The target is a transposase IS110-like N-terminal domain-containing protein from an unclassified Hymenobacter.

Target sequence: MRAASPLTPLKYVVGIDIAKDTFVACFGHIDTSQHLSFGKETTFANTLAGFTALLVWTAKQQVVAAPQWFVVEATGVYYEELAYFLADNAQALSVLLPNKVKHFA

Starting antibody Fv, numbered sequentially along each chain: VH: EVKLVESGGGLVAPGGSLKLSCAASGFTFSDHAMSWVRQTPEKRLEWVAYIQPVGSEIYYPDTVKGRFTISRDNAKNTLYLQMSSLKSEDTAIYYCIRTYRGIAYWGQGTTLTVSS VL: DVLMTQTPLSLPVSLGDQASISCRSSQTVFELLGSYPLEWYLQKPGQSPKLLIYRASNRESGVPDRFSGSGSGTDFTLKISRVEAEDLGVYYCFQSRLGRITFGGGTKLEIK

The two are predicted to dock like this:
């Protein structure tokens, strides 16, 4: 009988929907079966303290240690401070155009 | 005003140990990644350690891995570098670094001399 | 691992000359928010390095306009249009990526 590990994450994906004063983060993963699943969602302040809280929150979401990748929608300039913070904190980041986010959702 | 003040440097014999400190003020220390960088007597600059704001991610180059330990106390706004098994090649000025928006802020430096 | 190669290692000049310093990265320096995260520093004797240029081409506050940075990808240049005595010292390029910091080997700008 082959062993299956469909719940073992290969990588984590953190989706960010950012606004002027807050952002929503959605934590997801891609498993060994190549399935993308999203789970918990939390709102954070669009501030340095909120960005720190985001990092703490993502660390708590990891069931097993695996690489994580942030994805943020480019809505005006509101994502720029988060982008700098993630870069300063050694986090991988992709910035998406708004209409591409619709096509992927 | 951002201030980073290193201390704890001195003269140590090969194989010895020393702990450096960096007192931070003028910013919310607990929200910033911090690094140690050293400058050798030959004026080469070398990165030696990195730590995230909450201490969960820590990186070292191979040259110091296993001998140096970076840590932080966010309640005291202090960054540390514990150094052990010191070699003559570790002789340098050690700088505490805060990176913010991709820009490095440097402390004044503290000097470690490893000599018999 | 990224290697930053800086040339020349020594750059003798007369006051008023133009000076040009090159920094080459072994790997592409990727843009962040439309800018290359590469910095230039000047270190004078007895001092810590001081920021001159950030994001490849932006002068730090208080830096004279005779300093300019340029470049993209793997190749970056610092130029000084008219060297003054206060410009003497060692120049370093600097890259930070994924928690790792890499420096060029330095260029000593000196009179002759």

Nothing here is measured in a lab: the structures and all effects on binding are a model's predictions.

## Design 1: VH position 101

The first substitution is R to N at position 101 in VH. This CDR-H3 arginine forms a salt bridge with target E81, rests against Y84 and hydrogen-bonds to D88 through its backbone.

Predicted binding is sharply reduced, so the starting design remains the parent. The model cannot place the variant reliably. Short, neutral asparagine probably lacks the reach and charge to engage E81.

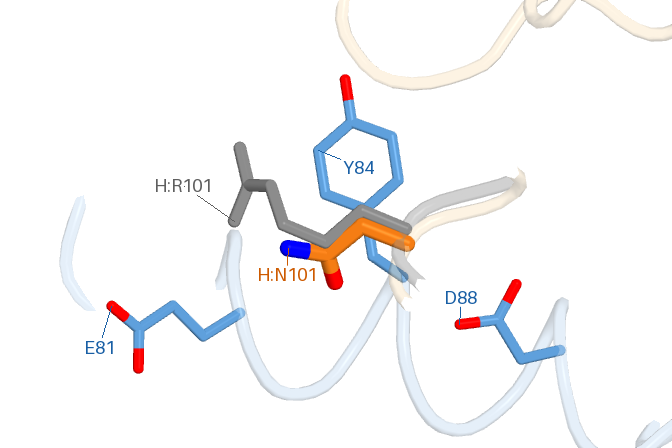
R (gray) to N (orange) at VH position 101, with target E81, Y84 and D88 in blue. Dashes in these pictures mark polar contacts in a single prediction; the description keeps to bonds found in a majority of the models.

## Design 2: VH position 52

Next comes Q to N at position 52 in VH, where the CDR-H2 glutamine hydrogen-bonds to the backbone of target N89.

Predicted binding is essentially unchanged, and the parent stays. The shorter amide only grazes target L55 and N89, but a new hydrogen bond from VH E57 to target Q91 may compensate.

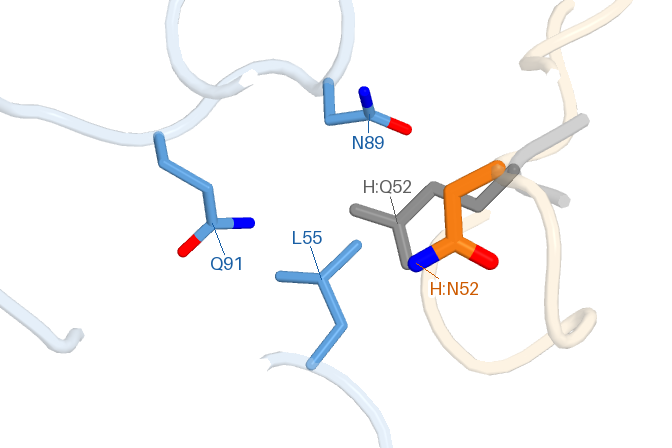
Q to N at VH position 52, with target L55, N89 and Q91.

## Design 3: VH position 101

R to P at position 101 in VH replaces the arginine that engages target E81, Y84 and D88.

The design is far inferior by the score and is dropped. No trustworthy bound structure emerges. Proline lacks both a charge and a backbone NH, and may also distort the loop.

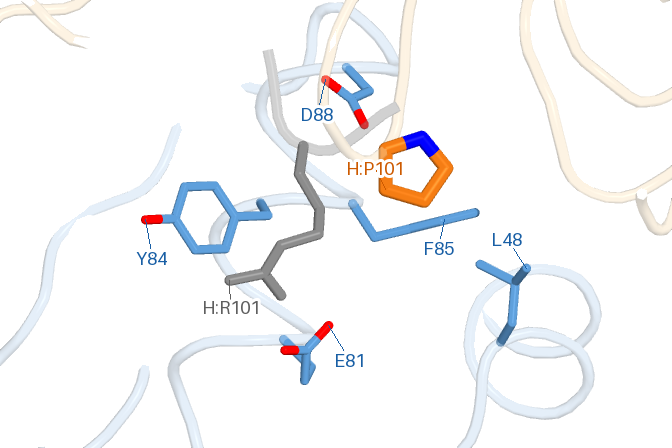
R to P at VH position 101, overlaid on the parent's pose with target L48, E81, Y84, F85 and D88.

## Design 4: VH positions 54 and 59

VH takes V to T at position 54 and Y to R at position 59, both in CDR-H2. The valine sits against target V56, while the tyrosine skims A90.

The pair is predicted to weaken binding and is discarded. VH T54 only brushes target T52 and V56, and VH R59 stays marginal at A90. Losing the hydrophobic valine contact is a plausible cause, though neither substitution is tested alone.

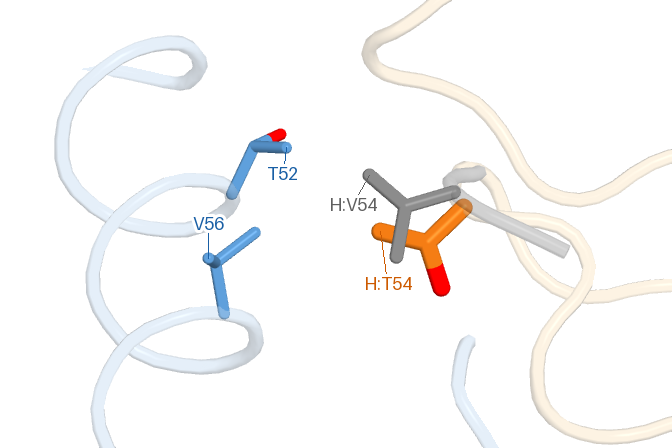
V to T at VH position 54, with target T52 and V56.

## Design 5: VH position 31

In CDR-H1, D to Y at position 31 of VH replaces an aspartate that touches target L48 and hydrogen-bonds to T52.

Predicted binding is improved, and this design becomes the parent. Tyrosine gives up the hydrogen bond but lies across target L48, A49 and T52. Its broad ring probably buries more of this largely nonpolar helical patch.

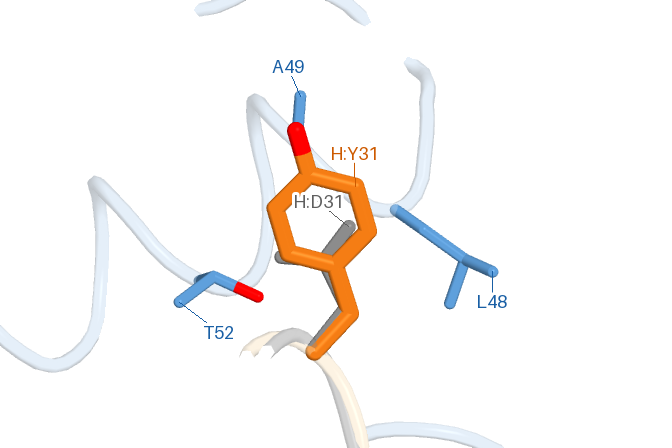
D to Y at VH position 31, with target L48, A49 and T52.

## Design 6: VH position 57

E to K at position 57 in VH reverses the charge of a CDR-H2 residue with no persistent target contact.

The design is level with the parent by the score and is not kept. Lysine finds no stable partner either, which likely explains the indifference.

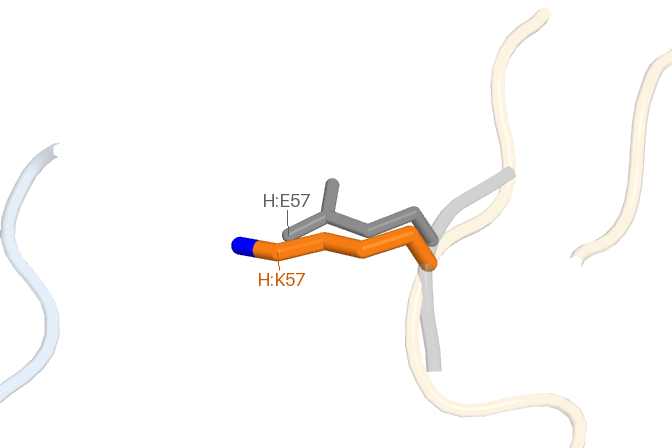
E to K at VH position 57, with no target residue near enough to show.

## Design 7: VH position 53, VL position 37

This design combines P to A at position 53 in VH with P to Q at position 37 in VL. The former proline, in CDR-H2, leans on target N89; the latter, in CDR-L1, makes no lasting contact.

The result is superior by the score and becomes the parent. The backbone of VH A53 hydrogen-bonds to target N89, and VL Q37 grazes Y84. VH Q52 now nestles against target L55 and N89, and VH V54 reaches L55. Replacing proline frees a backbone NH, which may explain the closer fit, although the VL substitution could contribute.

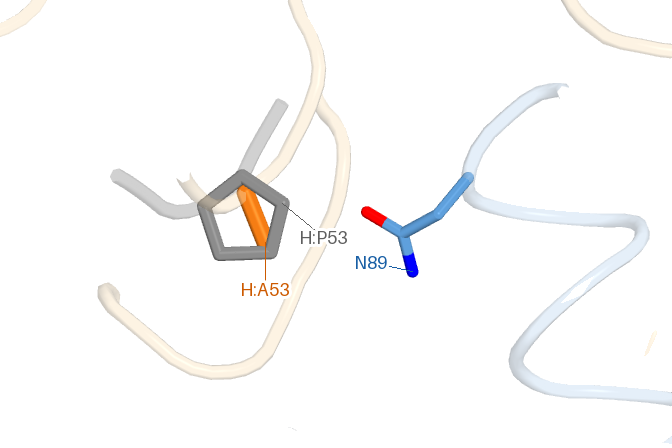
P to A at VH position 53, with target N89.

## Design 8: VH positions 33 and 102

VH receives A to Q at position 33 and G to Q at position 102. The CDR-H1 alanine skims target D88 and N89, and the CDR-H3 glycine's backbone hydrogen-bonds to D88.

Predicted binding hardly moves, so the parent stands. Both glutamines hydrogen-bond to D88, and VH Q102 also meets target A87. However, VH Y59 loses its contact with target A90 and VH T99 with D88, perhaps cancelling the gains.

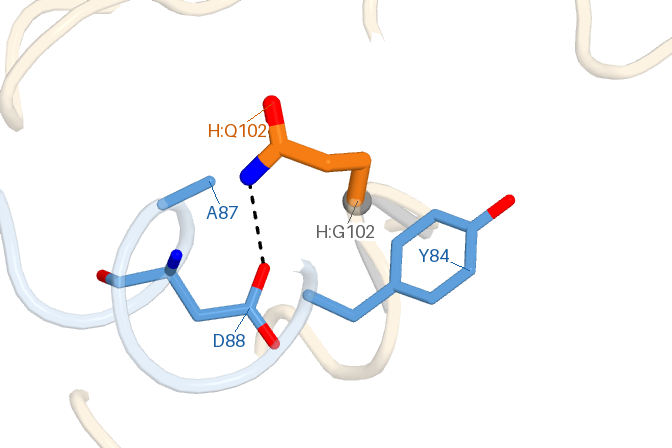
G to Q at VH position 102, with target Y84, A87 and D88.

## Design 9: VH position 99, VL position 32

T to H at position 99 in VH accompanies L to F at position 32 in VL. The CDR-H3 threonine contacts target D88, and the CDR-L1 leucine covers A83 and Y84.

By the score it is a tie, and neither is kept. Histidine still meets D88, phenylalanine extends to target A87 and L93, and VH A33 settles against N89. VL F30 loses A87, so the larger ring may partly be taking over a neighbor's job.

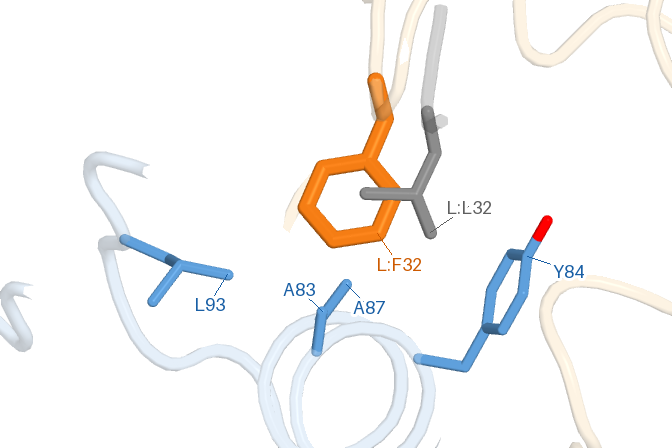
L to F at VL position 32, with target A83, Y84, A87 and L93.

## Design 10: VH position 31

Y to D at position 31 in VH removes the ring lying over target L48, A49 and T52.

Predicted binding is about the same, and the parent keeps its tyrosine. Aspartate again touches L48 and hydrogen-bonds to T52. Tyrosine's earlier advantage seems to depend on the surrounding sequence; the contacts do not show why.

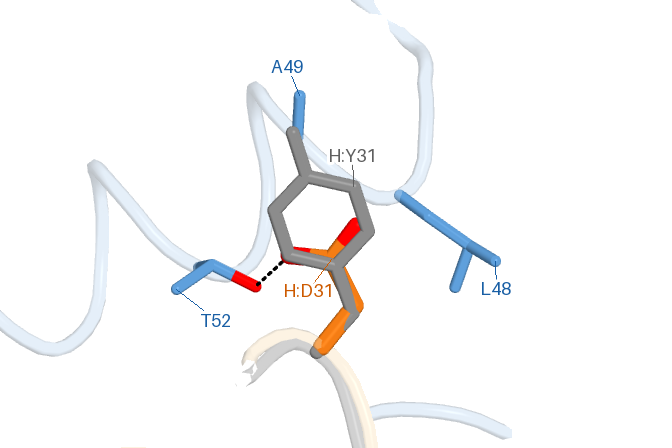
Y to D at VH position 31, with target L48, A49 and T52.

## Design 11: VH positions 31 and 57

Here VH carries Y to D at position 31 plus E to V at position 57. The tyrosine covers target L48, A49 and T52, and the glutamate just reaches Q91.

The pair leaves predicted binding unchanged and is set aside. Aspartate behaves as before, valine brushes target A90 and Q91, and VL L98 picks up A87. VH position 57 appears too peripheral to matter much.

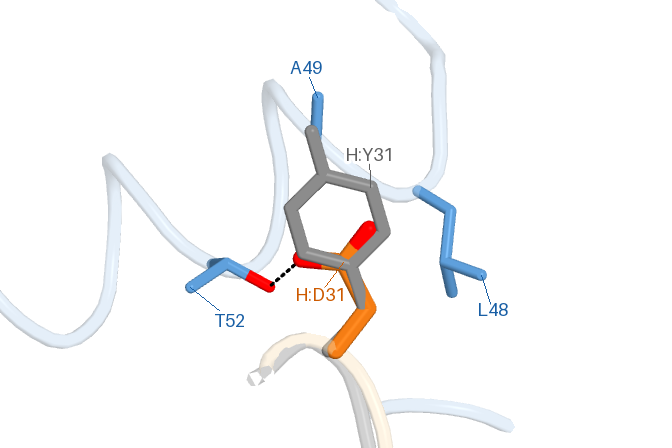
Y to D at VH position 31, beside target L48, A49 and T52.

## Design 12: VH position 99

T to R at position 99 in VH puts a positive charge where threonine rests against target D88.

No real change in binding is predicted, and the parent stays. Arginine touches D88 without forming a salt bridge: neighboring opposite charges do not always pair.

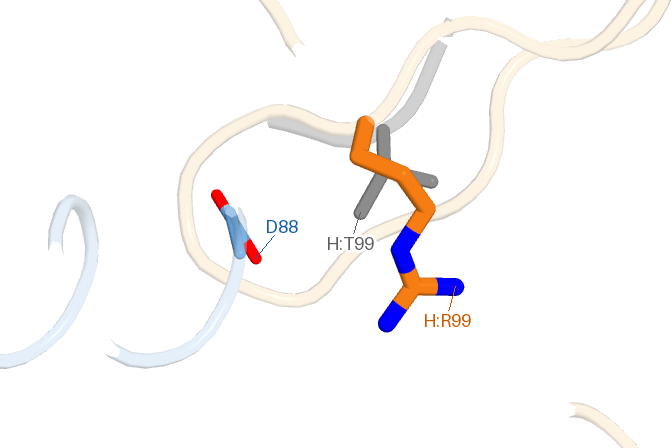
T to R at VH position 99, with target D88.

## Design 13: VH positions 100 and 102

The substitutions are Y to H at position 100 and G to R at position 102 in VH. The CDR-H3 tyrosine contacts target L48, and the glycine's backbone bonds to D88.

The design roughly matches the parent by the score and is not adopted. Histidine retains L48, while arginine has no consistent partner. VL L32 and L98 gain target A87 as VL F30 loses it; VL L32 leaves A83, and VL R55 loses a hydrogen bond to Y84. The reshuffled contacts do not readily explain the tie.

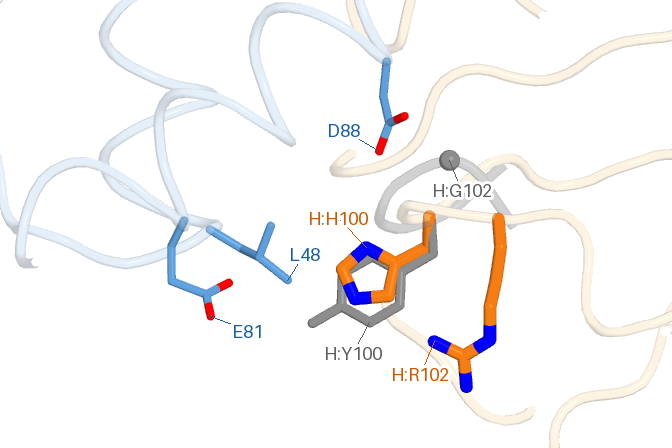
Y to H at VH position 100 and G to R at 102, with target L48, E81 and D88.

## Design 14: VH position 53, VL position 99

A to P at position 53 in VH comes with G to R at position 99 in VL. The alanine's backbone bonds to target N89, and the CDR-L3 glycine skims A87 and A90.

Predicted binding is reduced, so both are dropped. Arginine lies against A90, and proline touches N89 without the hydrogen bond. VH Y50 loses close contact with target A90, as does VH Q52 with L55 and N89. This mirrors design 7 and suggests proline is responsible, though again it is not isolated.

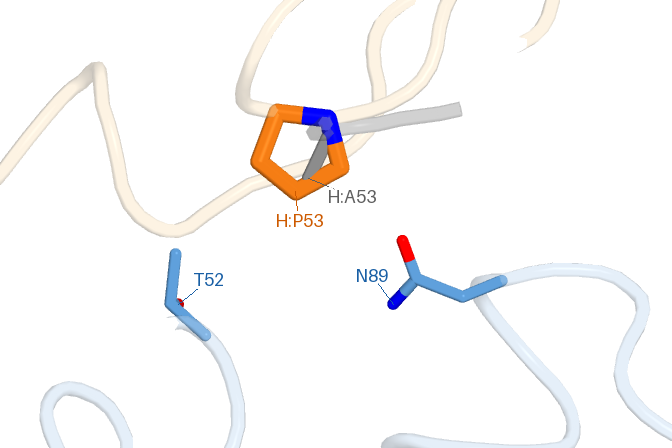
A to P at VH position 53, with target T52 and N89.

## Design 15: VH position 101

R to K at position 101 in VH changes the residue holding target E81, Y84 and D88.

Predicted binding holds steady, and the parent retains arginine. Lysine preserves the salt bridge, the ring contact and the backbone hydrogen bond. Set beside asparagine and proline, it suggests that a long, positive side chain is what counts.

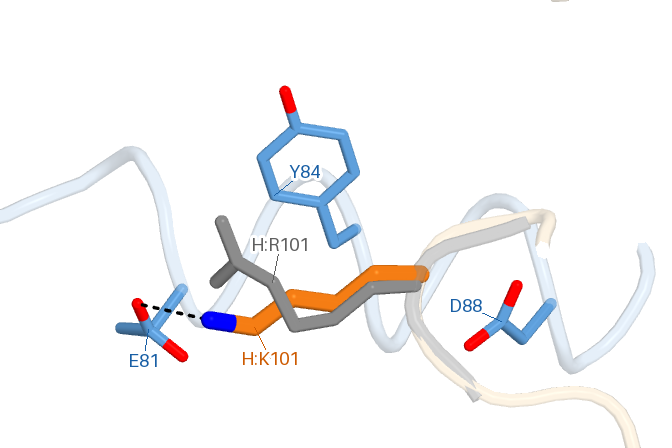
R to K at VH position 101, with target E81, Y84 and D88.

## Design 16: VH positions 99 and 100

T to V at position 99 and Y to Q at position 100 replace VH residues resting on target D88 and L48, respectively.

The design is comparable by the score, and the parent continues. Both new residues merely graze D88, VL R55 loses its hydrogen bond to target Y84, and VL L98 gains A87. Neither original side chain seems essential.

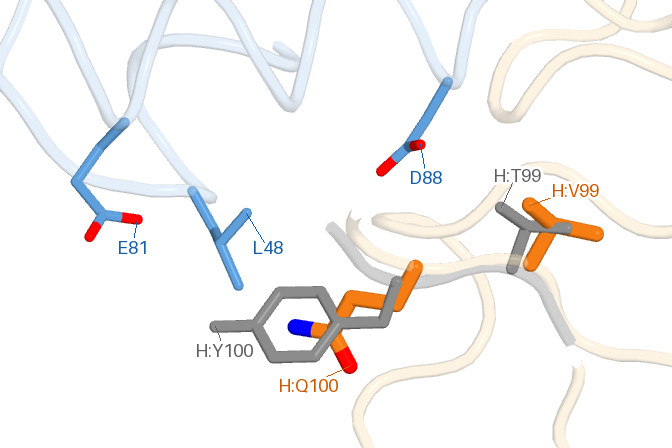
T to V at VH position 99 and Y to Q at 100, with target L48, E81 and D88.

## Design 17: VH position 30, VL position 55

S to N at position 30 in VH joins R to L at position 55 in VL. The CDR-H1 serine brushes target T52, while the CDR-L2 arginine lies against Y84 and hydrogen-bonds to it.

Predicted binding is effectively unchanged, and neither carries forward. Asparagine stays marginal at T52, and leucine scarcely reaches Y84. Other residues surrounding Y84 may make this arginine dispensable.

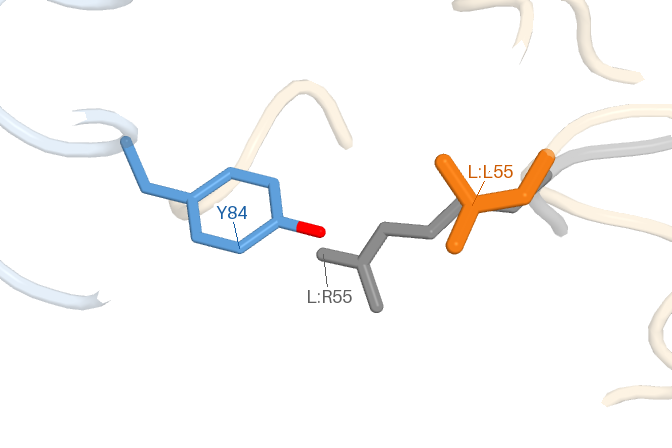
R to L at VL position 55, with target Y84.

## Design 18: VH positions 31 and 59

VH takes Y to S at position 31 and Y to R at position 59. The first tyrosine covers target L48, A49 and T52; the second now rests on A90.

The pair has little predicted effect on binding, leaving the parent in place. Serine contacts L48 and hydrogen-bonds to T52, arginine skims A90, and VH Y100 loses L48. Tolerance of arginine here hints that VH position 54 drove design 4's decline.

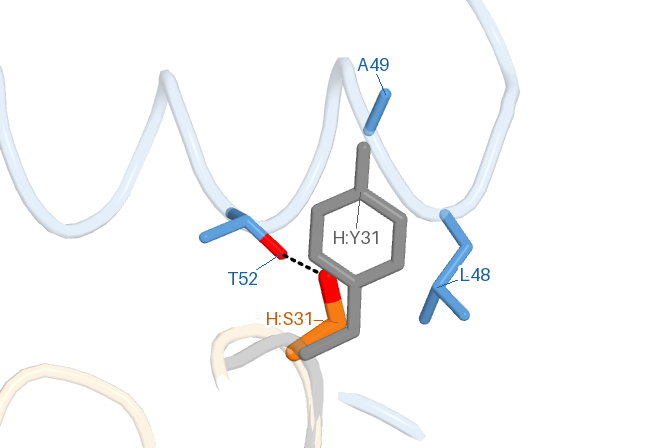
Y to S at VH position 31, with target L48, A49 and T52.

## What the predictions favor

The overall best is design 7, far superior to the start by the score. It carries D to Y at position 31 and P to A at position 53 in VH, plus P to Q at position 37 in VL.

Final sequence: VH: EVKLVESGGGLVAPGGSLKLSCAASGFTFSYHAMSWVRQTPEKRLEWVAYIQAVGSEIYYPDTVKGRFTISRDNAKNTLYLQMSSLKSEDTAIYYCIRTYRGIAYWGQGTTLTVSS VL: DVLMTQTPLSLPVSLGDQASISCRSSQTVFELLGSYQLEWYLQKPGQSPKLLIYRASNRESGVPDRFSGSGSGTDFTLKISRVEAEDLGVYYCFQSRLGRITFGGGTKLEIK

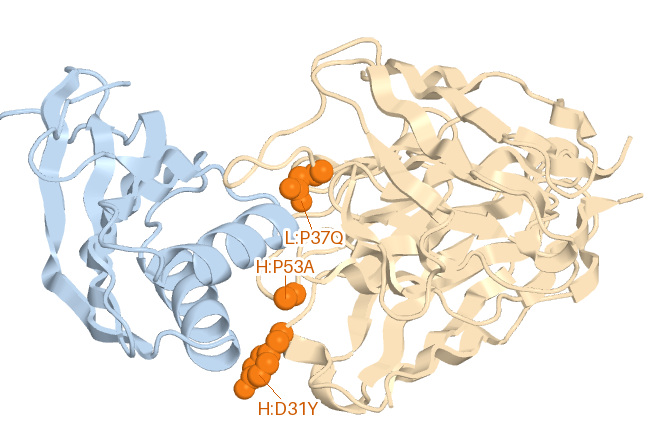
The final complex, with the target pale blue, the binder pale orange and substituted side chains as orange spheres.

The predictions most clearly favor a long, positive side chain at VH position 101, reaching target E81 and lying against Y84 while its backbone bonds to D88. They also appear to favor a free backbone NH at VH position 53 for target N89, and a hydrophobic residue at VH position 54 for target L55 and V56.

Around these, VH Y50 and Q52 hydrogen-bond to the target backbone from D88 to A90, while hydrophobic VL F30, L32, L33 and L98 cover the surface from Y79 to A90, though most of these are never varied. Tyrosine at VH position 31 helps initially, but small hydrogen-bonding residues serve about as well later.

The predictions argue against asparagine or proline at VH position 101 and, less certainly, proline at VH position 53 or threonine at 54. Extra bulk or charge around target D88 brings no predicted gain.